# Designing a minibinder against a YkgJ family protein

The target is a YkgJ family cysteine cluster protein from Bacteroidota.

Target sequence: MNKQKQMTKSGKRAIPKPIEYLKKTYRKKGKKLTTFLRGLMIRKVRGLDSLSKELHKQAFERIDCLKCANCCTKMSPTYSKTDIKRISKHLGMTYDEYFDKYCYKDESGDIMNKKTPCQFLLKNNKCGIYEVRPSDCKNFPHTQYNDFKLYITSTHKQNIEYCPITLDIVERMHEIVIEKGKKSLSAKDARED

Starting binder sequence: MAKIDKNGNPPFGEVAVRQVKRAKKILKEKGLTVDEYLIKAEKAGMSEEVISNIEKVLKAILS

In silico complex, binder last:
């Protein structure tokens, strides 16, 4: 079914061409949205996490990530030791075999994926290890949980260039907070928007 | 803090906030203020850039 002509379950218009949306909107609004995100670190607003969670839900209804795959093609997942234990067991490998084949440790001691595009990205843009994927992948783009501000400086500001989900969320958050001037936020603001 | 992988590509989100999450946990466990933690981190050799980021983020989310 072509989502281009349908409203989502939450009553928002679908975004049928997410890469086109990303490039066009980031080119036009990227600087403004980056400045907005930076300002959120000092702005006194309440309920940002509740707003973010609902915007996240709606963004995944509007955007088919199988038509994008930028995170798996242009970004690097990272690992915890627990991720490697789970994944290596699933693949029938030892921890060290998986690490040596697919990972490296950087200067900060962080466990990084060697290959971009990701070694598990399939031709249909699905993940070949979806059920056991790293928590970094499962939680991407880190907008569905508490502590939205924790991710602003390093993650959300970066991701509005790479991830149409993050871009949709931040663009709408800017509309609600700045254009509509709301300072006490909740999921209701995303539903009424 | 613009972390990139060895291929020039950005990481997902979790690795970039690890130092802040660790700092938050230590503050809570040891009953330290943000400023007390940062003094100890500086003496232990943490870079000024990482310290500045931890300070900025923790003061924003704990205020």
């Amino acid at each position: 079914m072509n989502k281009q002509k349908q409203m989502t379950k939450s009553g928002k218009r679908a975004i049928p061409k997410p890469i086109e949306y990303l490039k066009k909107t980031y080119r036009k609004k990227g600087k403004k949205l980056t400045t907005f995100l930076r300002g959120l670190m000092i702005r006194k607003v309440r309920g940002l996490d509740s707003l973010s969670k609902e915007l996240h839900k709606q963004a995944f209804e509007r955007i088919d990530c199988l038509k994008c795959a930028n995170c798996c093609t242009k970004m690097s997942p990272t690992y915890s030791k627990t991720d490697i234990k789970r994944i290596s067991k699933h693949l029938g490998m030892t921890y060290d075999e998986y690490f040596d084949k697919y990972c490296y440790k950087d200067e900060s001691g962080d466990i990084m994926n060697k290959k971009t595009p990701c070694q598990f990205l399939l031709k249909n843009n699905k993940c070949g290890i979806y059920e056991v994927r790293p928590s970094d992948c499962k939680n991407f783009p880190h907008t569905q949980y508490n502590d939205f501000k924790l991710y602003i400086t390093s993650t959300h500001k970066q991701n509005i260039e790479y991830c149409p989900i993050t871009l949709d969320i931040v663009e709408r958050m800017h509309e609600i907070v700045i254009e509509k001037g709301k300072k006490s936020l909740s999921a209701k603001d995303a539903r009424e928007d | 803090m613009a972390k990139i992988d060895k291929n020039g590509n950005p990481p997902f989100g979790e690795v970039a906030v690890r130092q802040v999450k660790r700092a938050k946990k230590i503050l809570k466990e040891k009953g330290l203020t943000v400023d007390e933690y940062l003094i100890k981190a500086e003496k232990a050799g943490m870079s000024e850039e990482v310290i500045s980021n931890i300070e900025k983020v923790l003061k924003a989310i704990l205020s």

Every structure and outcome described here comes from computational prediction, with each design judged at its modelled interface, and none has been measured.

## Trial 1: E14A

E14A, in the binder's first helix, scores level with the starting design, which remains the baseline. The glutamate hydrogen-bonds to target Y151 and lies against target D136, to which its backbone also bonds. Alanine gives these up and touches target H142 instead. Since so short a side chain does equally well, the glutamate probably contributes little overall.

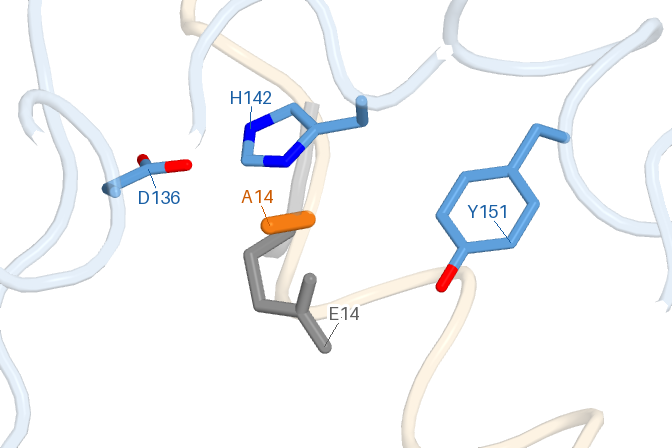
E14A beside target D136, H142 and Y151, with the old side chain in gray, the new one in orange and target residues in blue. Throughout, dashed lines are the polar contacts of just the one model drawn; the text follows the consensus of the predictions, so the two can differ.

## Trial 2: E14Y

E14Y also ranks alongside the baseline and is not kept. The tyrosine packs against target H142 and Y151, replacing the glutamate's hydrogen bonds with contacts between aromatic side chains. There is evidently room for a ring here, but no predicted reward for supplying one.

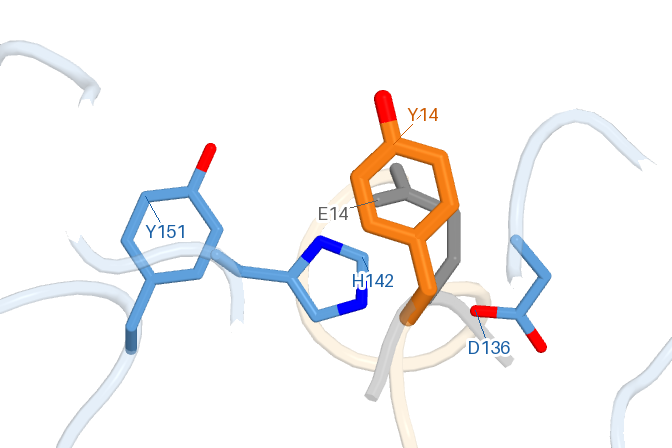
E14Y with target D136, H142 and Y151.

## Trial 3: F12P

F12P, in the binder's N-terminal loop, is predicted to be harmful and is discarded. The phenylalanine nestles among target C71, M75, S76, P77, D136, C137 and F140, while its backbone hydrogen-bonds to that of S76. Proline only grazes target S154, and the binder shifts. Binder D5, K6 and N7 lose their hydrogen bonds to target S76, Y104 and K114, respectively, and binder M1 and A2 move in against the target.

F12 therefore looks like an anchor for the loop. Proline removes both the aromatic ring and the backbone NH, so either loss could be responsible.

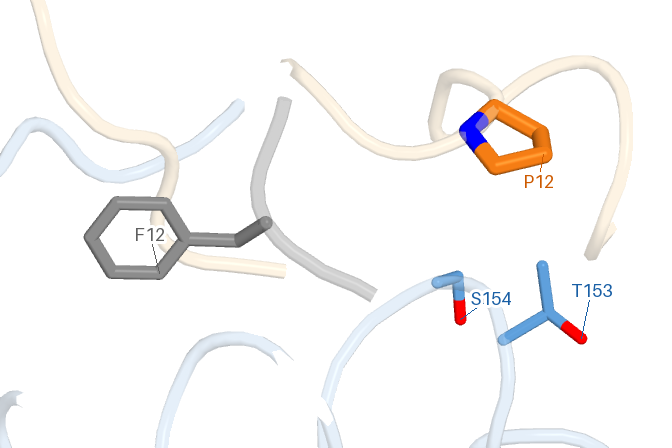
F12P with target T153 and S154, the old binder laid onto the new pose.

## Trial 4: E14S

E14S makes no appreciable difference to the ranking, so the baseline stands. Serine lacks the glutamate's bond to target Y151 but hydrogen-bonds to target T78 and D136. A hydroxyl is a natural partner for an aspartate, yet the exchange appears to be an even one.

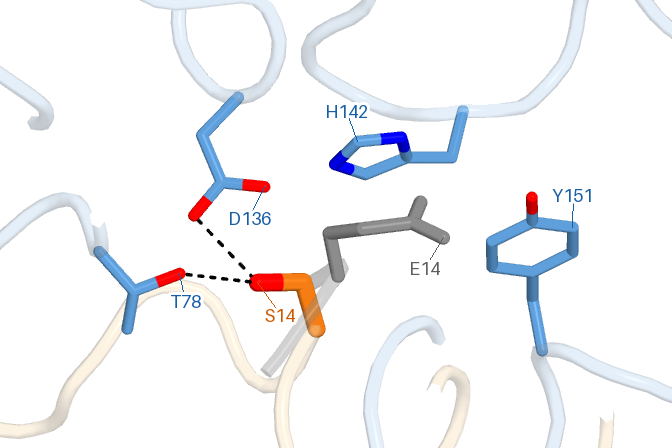
E14S with target T78, D136, H142 and Y151.

## Trial 5: N9Y

In the N-terminal loop, N9Y is predicted to be harmless but no improvement, and is left out. The asparagine rests against target K74 and T116. Tyrosine keeps both and extends to target M75. Although methionine often packs well with aromatic rings, the added contact does not register in the outcome.

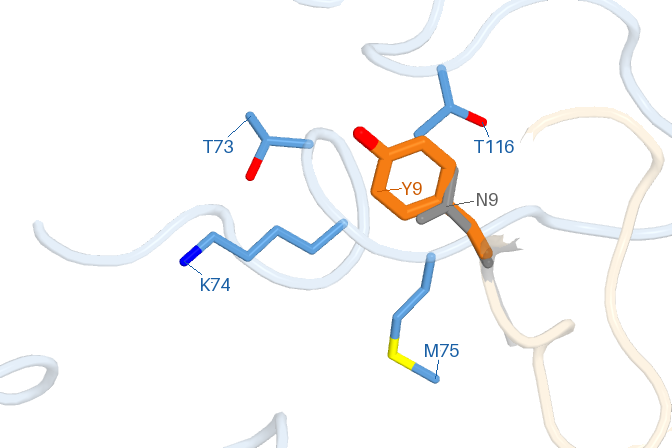
N9Y with target T73, K74, M75 and T116.

## Trial 6: E14N

E14N comes out even with the baseline and is not adopted. Asparagine stays against target D136 and hydrogen-bonds to target H142 in place of Y151. Nearby, binder R18 gains a hydrogen bond to target T78 and a salt bridge to D136. With small, aromatic, polar and acidic residues all ranking alike, position 14 seems broadly tolerant.

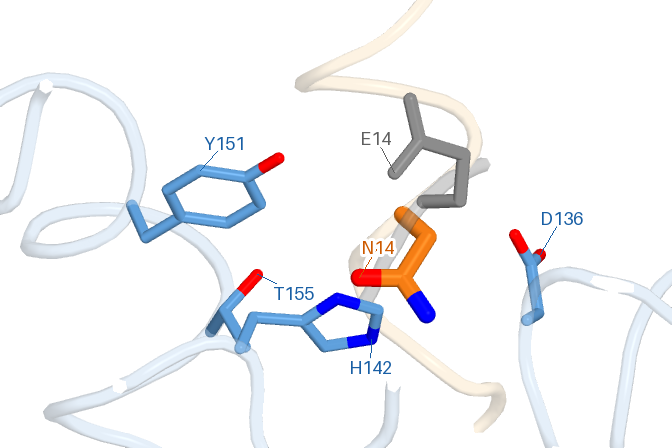
E14N with target D136, H142, Y151 and T155.

## Trial 7: P11V

P11V, next to F12 in the binder's loop, scores above the baseline and replaces it. The proline's contribution is a backbone hydrogen bond to target Q158. Valine preserves that bond and adds packing against M112, on a target strand.

A branched nonpolar side chain suits a methionine surface, which plausibly explains the gain, though freeing the backbone from the proline ring may also help. Elsewhere, binder N9 loses touch with target K74 and binder I61 picks up target L150. The latter also happens with several neutral mutations at position 14, so it is unlikely to be the cause.

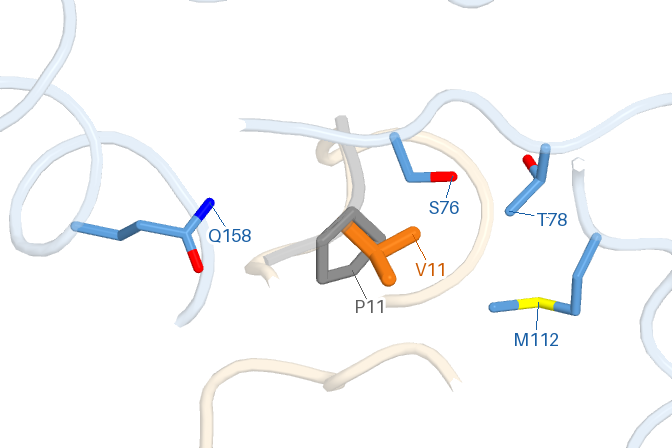
P11V with target S76, T78, M112 and Q158.

## Trial 8: Q19R

Q19R, in the first helix, ranks higher than the P11V baseline and is carried forward with it. The glutamine has no consistent partner on the target. Arginine forms a salt bridge with target D110 and hydrogen-bonds to the backbone of target S108. Binder S47 also gains a hydrogen bond to S108, while binder K56 sits near the like charge of target K157.

The likely benefit is that a long, positive side chain can reach and complement this acidic part of the target.

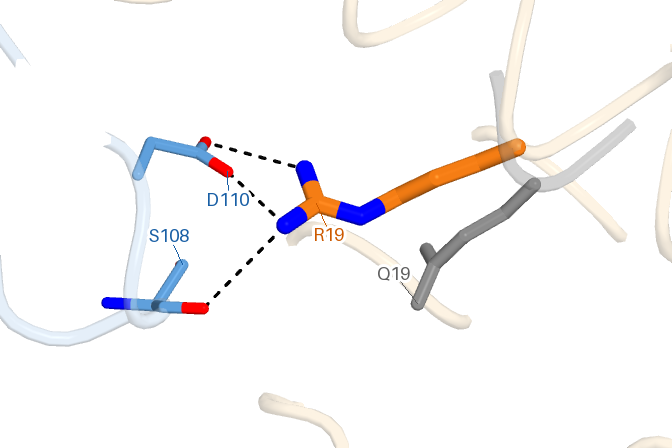
Q19R with target S108 and D110.

## Trial 9: E42K

The charge reversal E42K, in the binder's second helix, leaves the ranking essentially unchanged, and the glutamate stays. Neither side chain makes lasting contact with the target in this pose, which probably explains the indifference.

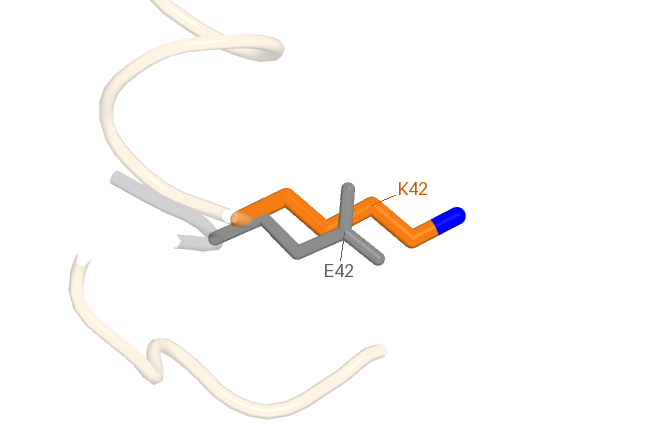
E42K, with no target residue close enough to be drawn.

## Trial 10: K3R

K3R, near the binder's N-terminus, scores on a par with the baseline and is not retained. Lysine and arginine both form salt bridges with target D106 and D110, although arginine loses the lysine's packing on target M112. Binder R19 also lets go of the target S108 backbone, and binder K56 of target T153. Either positive side chain appears to satisfy the aspartates.

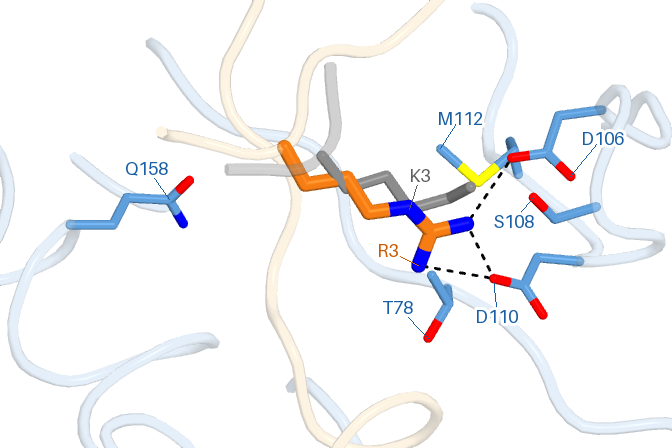
K3R with target T78, D106, S108, D110, M112 and Q158.

## Trial 11: K6N

With K6N, in the N-terminal loop, the design ranks neither higher nor lower, and the baseline holds. Like lysine, asparagine packs on target Y104 and hydrogen-bonds to it through the binder's backbone, an interaction that needs no particular side chain. Binder D5 gains a hydrogen bond to target T116 and binder E14 touches target H142, without apparent benefit.

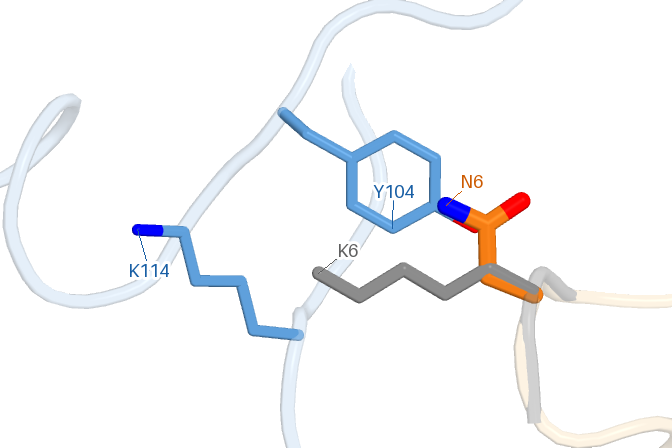
K6N with target Y104 and K114.

## Trial 12: V57L

V57L, in the fourth helix, comes out behind in the prediction and is dropped. In the baseline the valine packs on target T153, whereas leucine lies against target L150. Binder V15 and V20 gain packing on target D110 and L150, respectively, but binder R19 and S47 lose their hydrogen bonds to target S108, and binder K21 leaves target D147.

The longer side chain may nudge the helices out of their preferred seating. The contacts do not settle the cause, however, since the same R19 bond disappears without penalty in K3R.

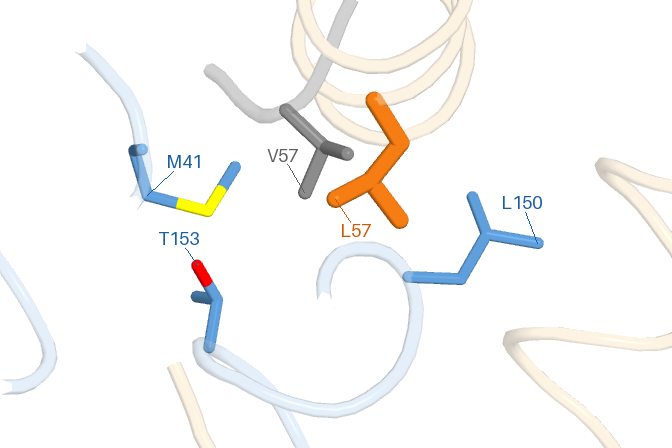
V57L with target M41, L150 and T153.

## Trial 13: N9Y

N9Y, now tested alongside V11 and R19, again scores level with the baseline and is set aside. This time the tyrosine simply reproduces the asparagine's packing on target K74 and T116, without reaching M75. The extra aromatic surface seems to be of little use in either background.

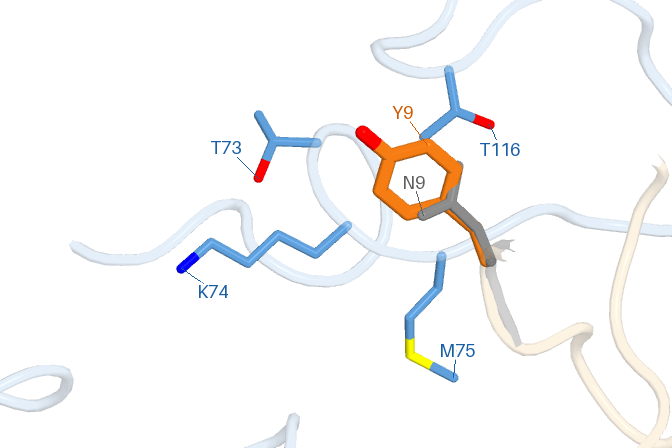
N9Y with target T73, K74, M75 and T116.

## Trial 14: K6L

K6L is predicted to be neutral and is not carried forward. Leucine retains the packing and the backbone hydrogen bond with target Y104, and binder D5 again bonds to target T116. Charged, polar and nonpolar side chains all perform alike here, suggesting that backbone placement matters more than side-chain identity.

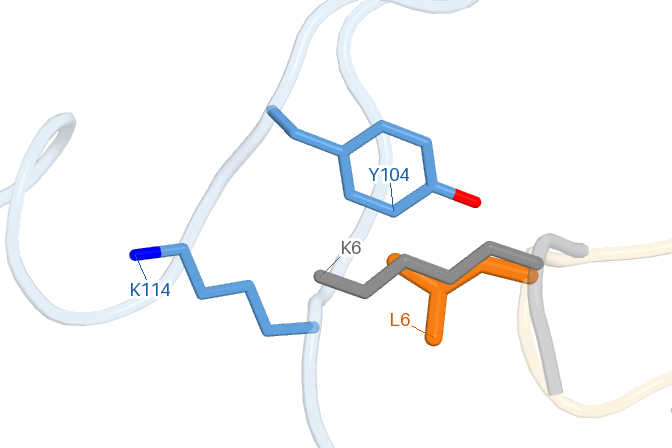
K6L with target Y104 and K114.

## Trial 15: A2G

At the binder's N-terminus, A2G ranks about the same as the baseline, so alanine remains. The alanine packs on target Q158, while glycine only brushes target T153, S154 and Q158. Binder E14 gains contact with target H142, binder K21 hydrogen-bonds to target Y151, and binder K56 leaves target T153. The lost methyl group appears to matter little.

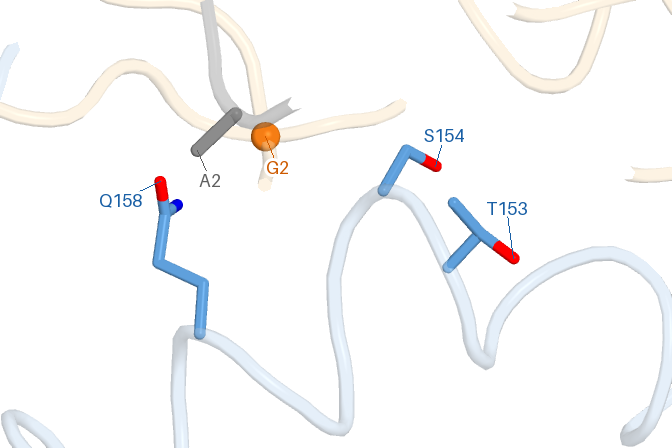
A2G with target T153, S154 and Q158.

## Trial 16: S47V

S47V, in the third helix, scores far above the baseline and becomes the new one. The serine hydrogen-bonds to target S108. Valine sits in a different place altogether, packing on target R38, M41 and T153 and bonding to T153 through its backbone, as the binder shifts its pose. Binder E14 trades its contacts with target S135 and the D136 backbone for a hydrogen bond to H142, and binder V17 leaves target L150.

Valine suits the nonpolar surface offered by a methionine, a threonine methyl and an arginine's carbon chain. The size of the gain probably also reflects the wider rearrangement: F12 keeps its pocket, while the binder's second and third helices now lie against the target.

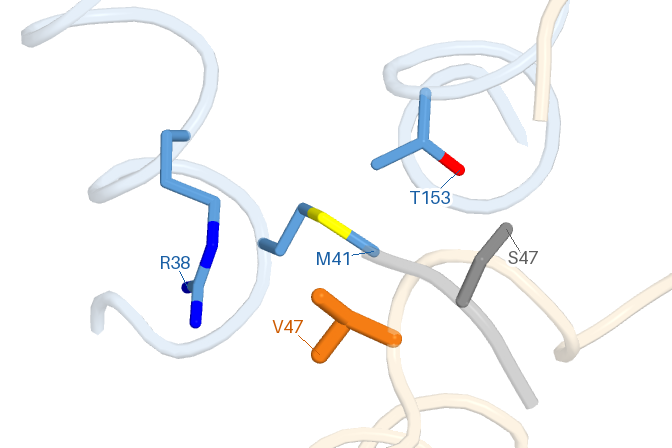
S47V with target R38, M41 and T153, the old binder laid onto the new pose.

## The resulting design

The best design combines P11V, Q19R and S47V. It ranks far higher than the start, and its interface is predicted with confidence.

Final binder sequence: MAKIDKNGNPVFGEVAVRRVKRAKKILKEKGLTVDEYLIKAEKAGMVEEVISNIEKVLKAILS

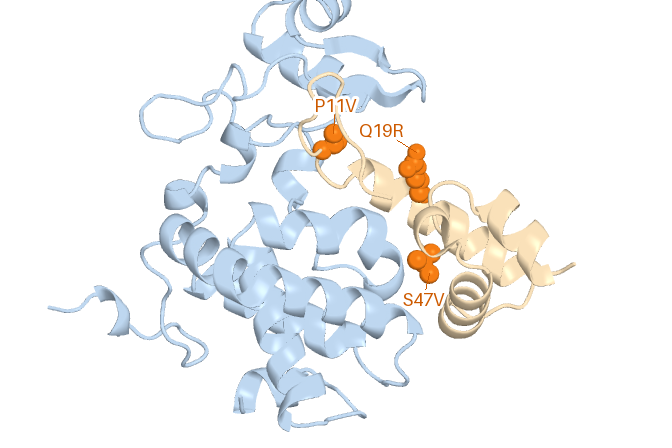
The final complex, with the target in pale blue, the binder in pale orange and side chains that differ from the start as orange spheres.

## What this target wants from a binder

The predictions favor a loop anchored by binder F12 in the largely hydrophobic pocket that includes target M75, P77, C137 and F140. Binder P10 and F12 make backbone hydrogen bonds with target S76, and a compact nonpolar valine at binder position 11 reaches target M112.

They also favor nonpolar side chains on the helical part of the binder, with the clearest evidence for V47 against target R38, M41 and T153. In the final model, binder V20, V34, Y37, L38 and I51 gather around target L150, and A16, V17 and V20 cover target Y151, though these positions are untested by mutation.

Around this packing, the models pair opposite charges. Lysine or arginine at binder position 3 suits target D106 and D110, while binder K24, D35, E42 and E48 meet target D147, K149, R38 and K157, respectively. These roles depend on the pose. R19 helps when introduced but has no consistent target contact in the final model, where binder R18 pairs with D110. Conversely, E42 now forms a salt bridge, so its earlier tolerance of lysine may no longer hold.

The predictions argue against proline at binder position 12 and, at least in the earlier pose, leucine at 57. The substitutions tried at binder positions 2, 6, 9 and 14 bring no predicted gain, even when they add contacts.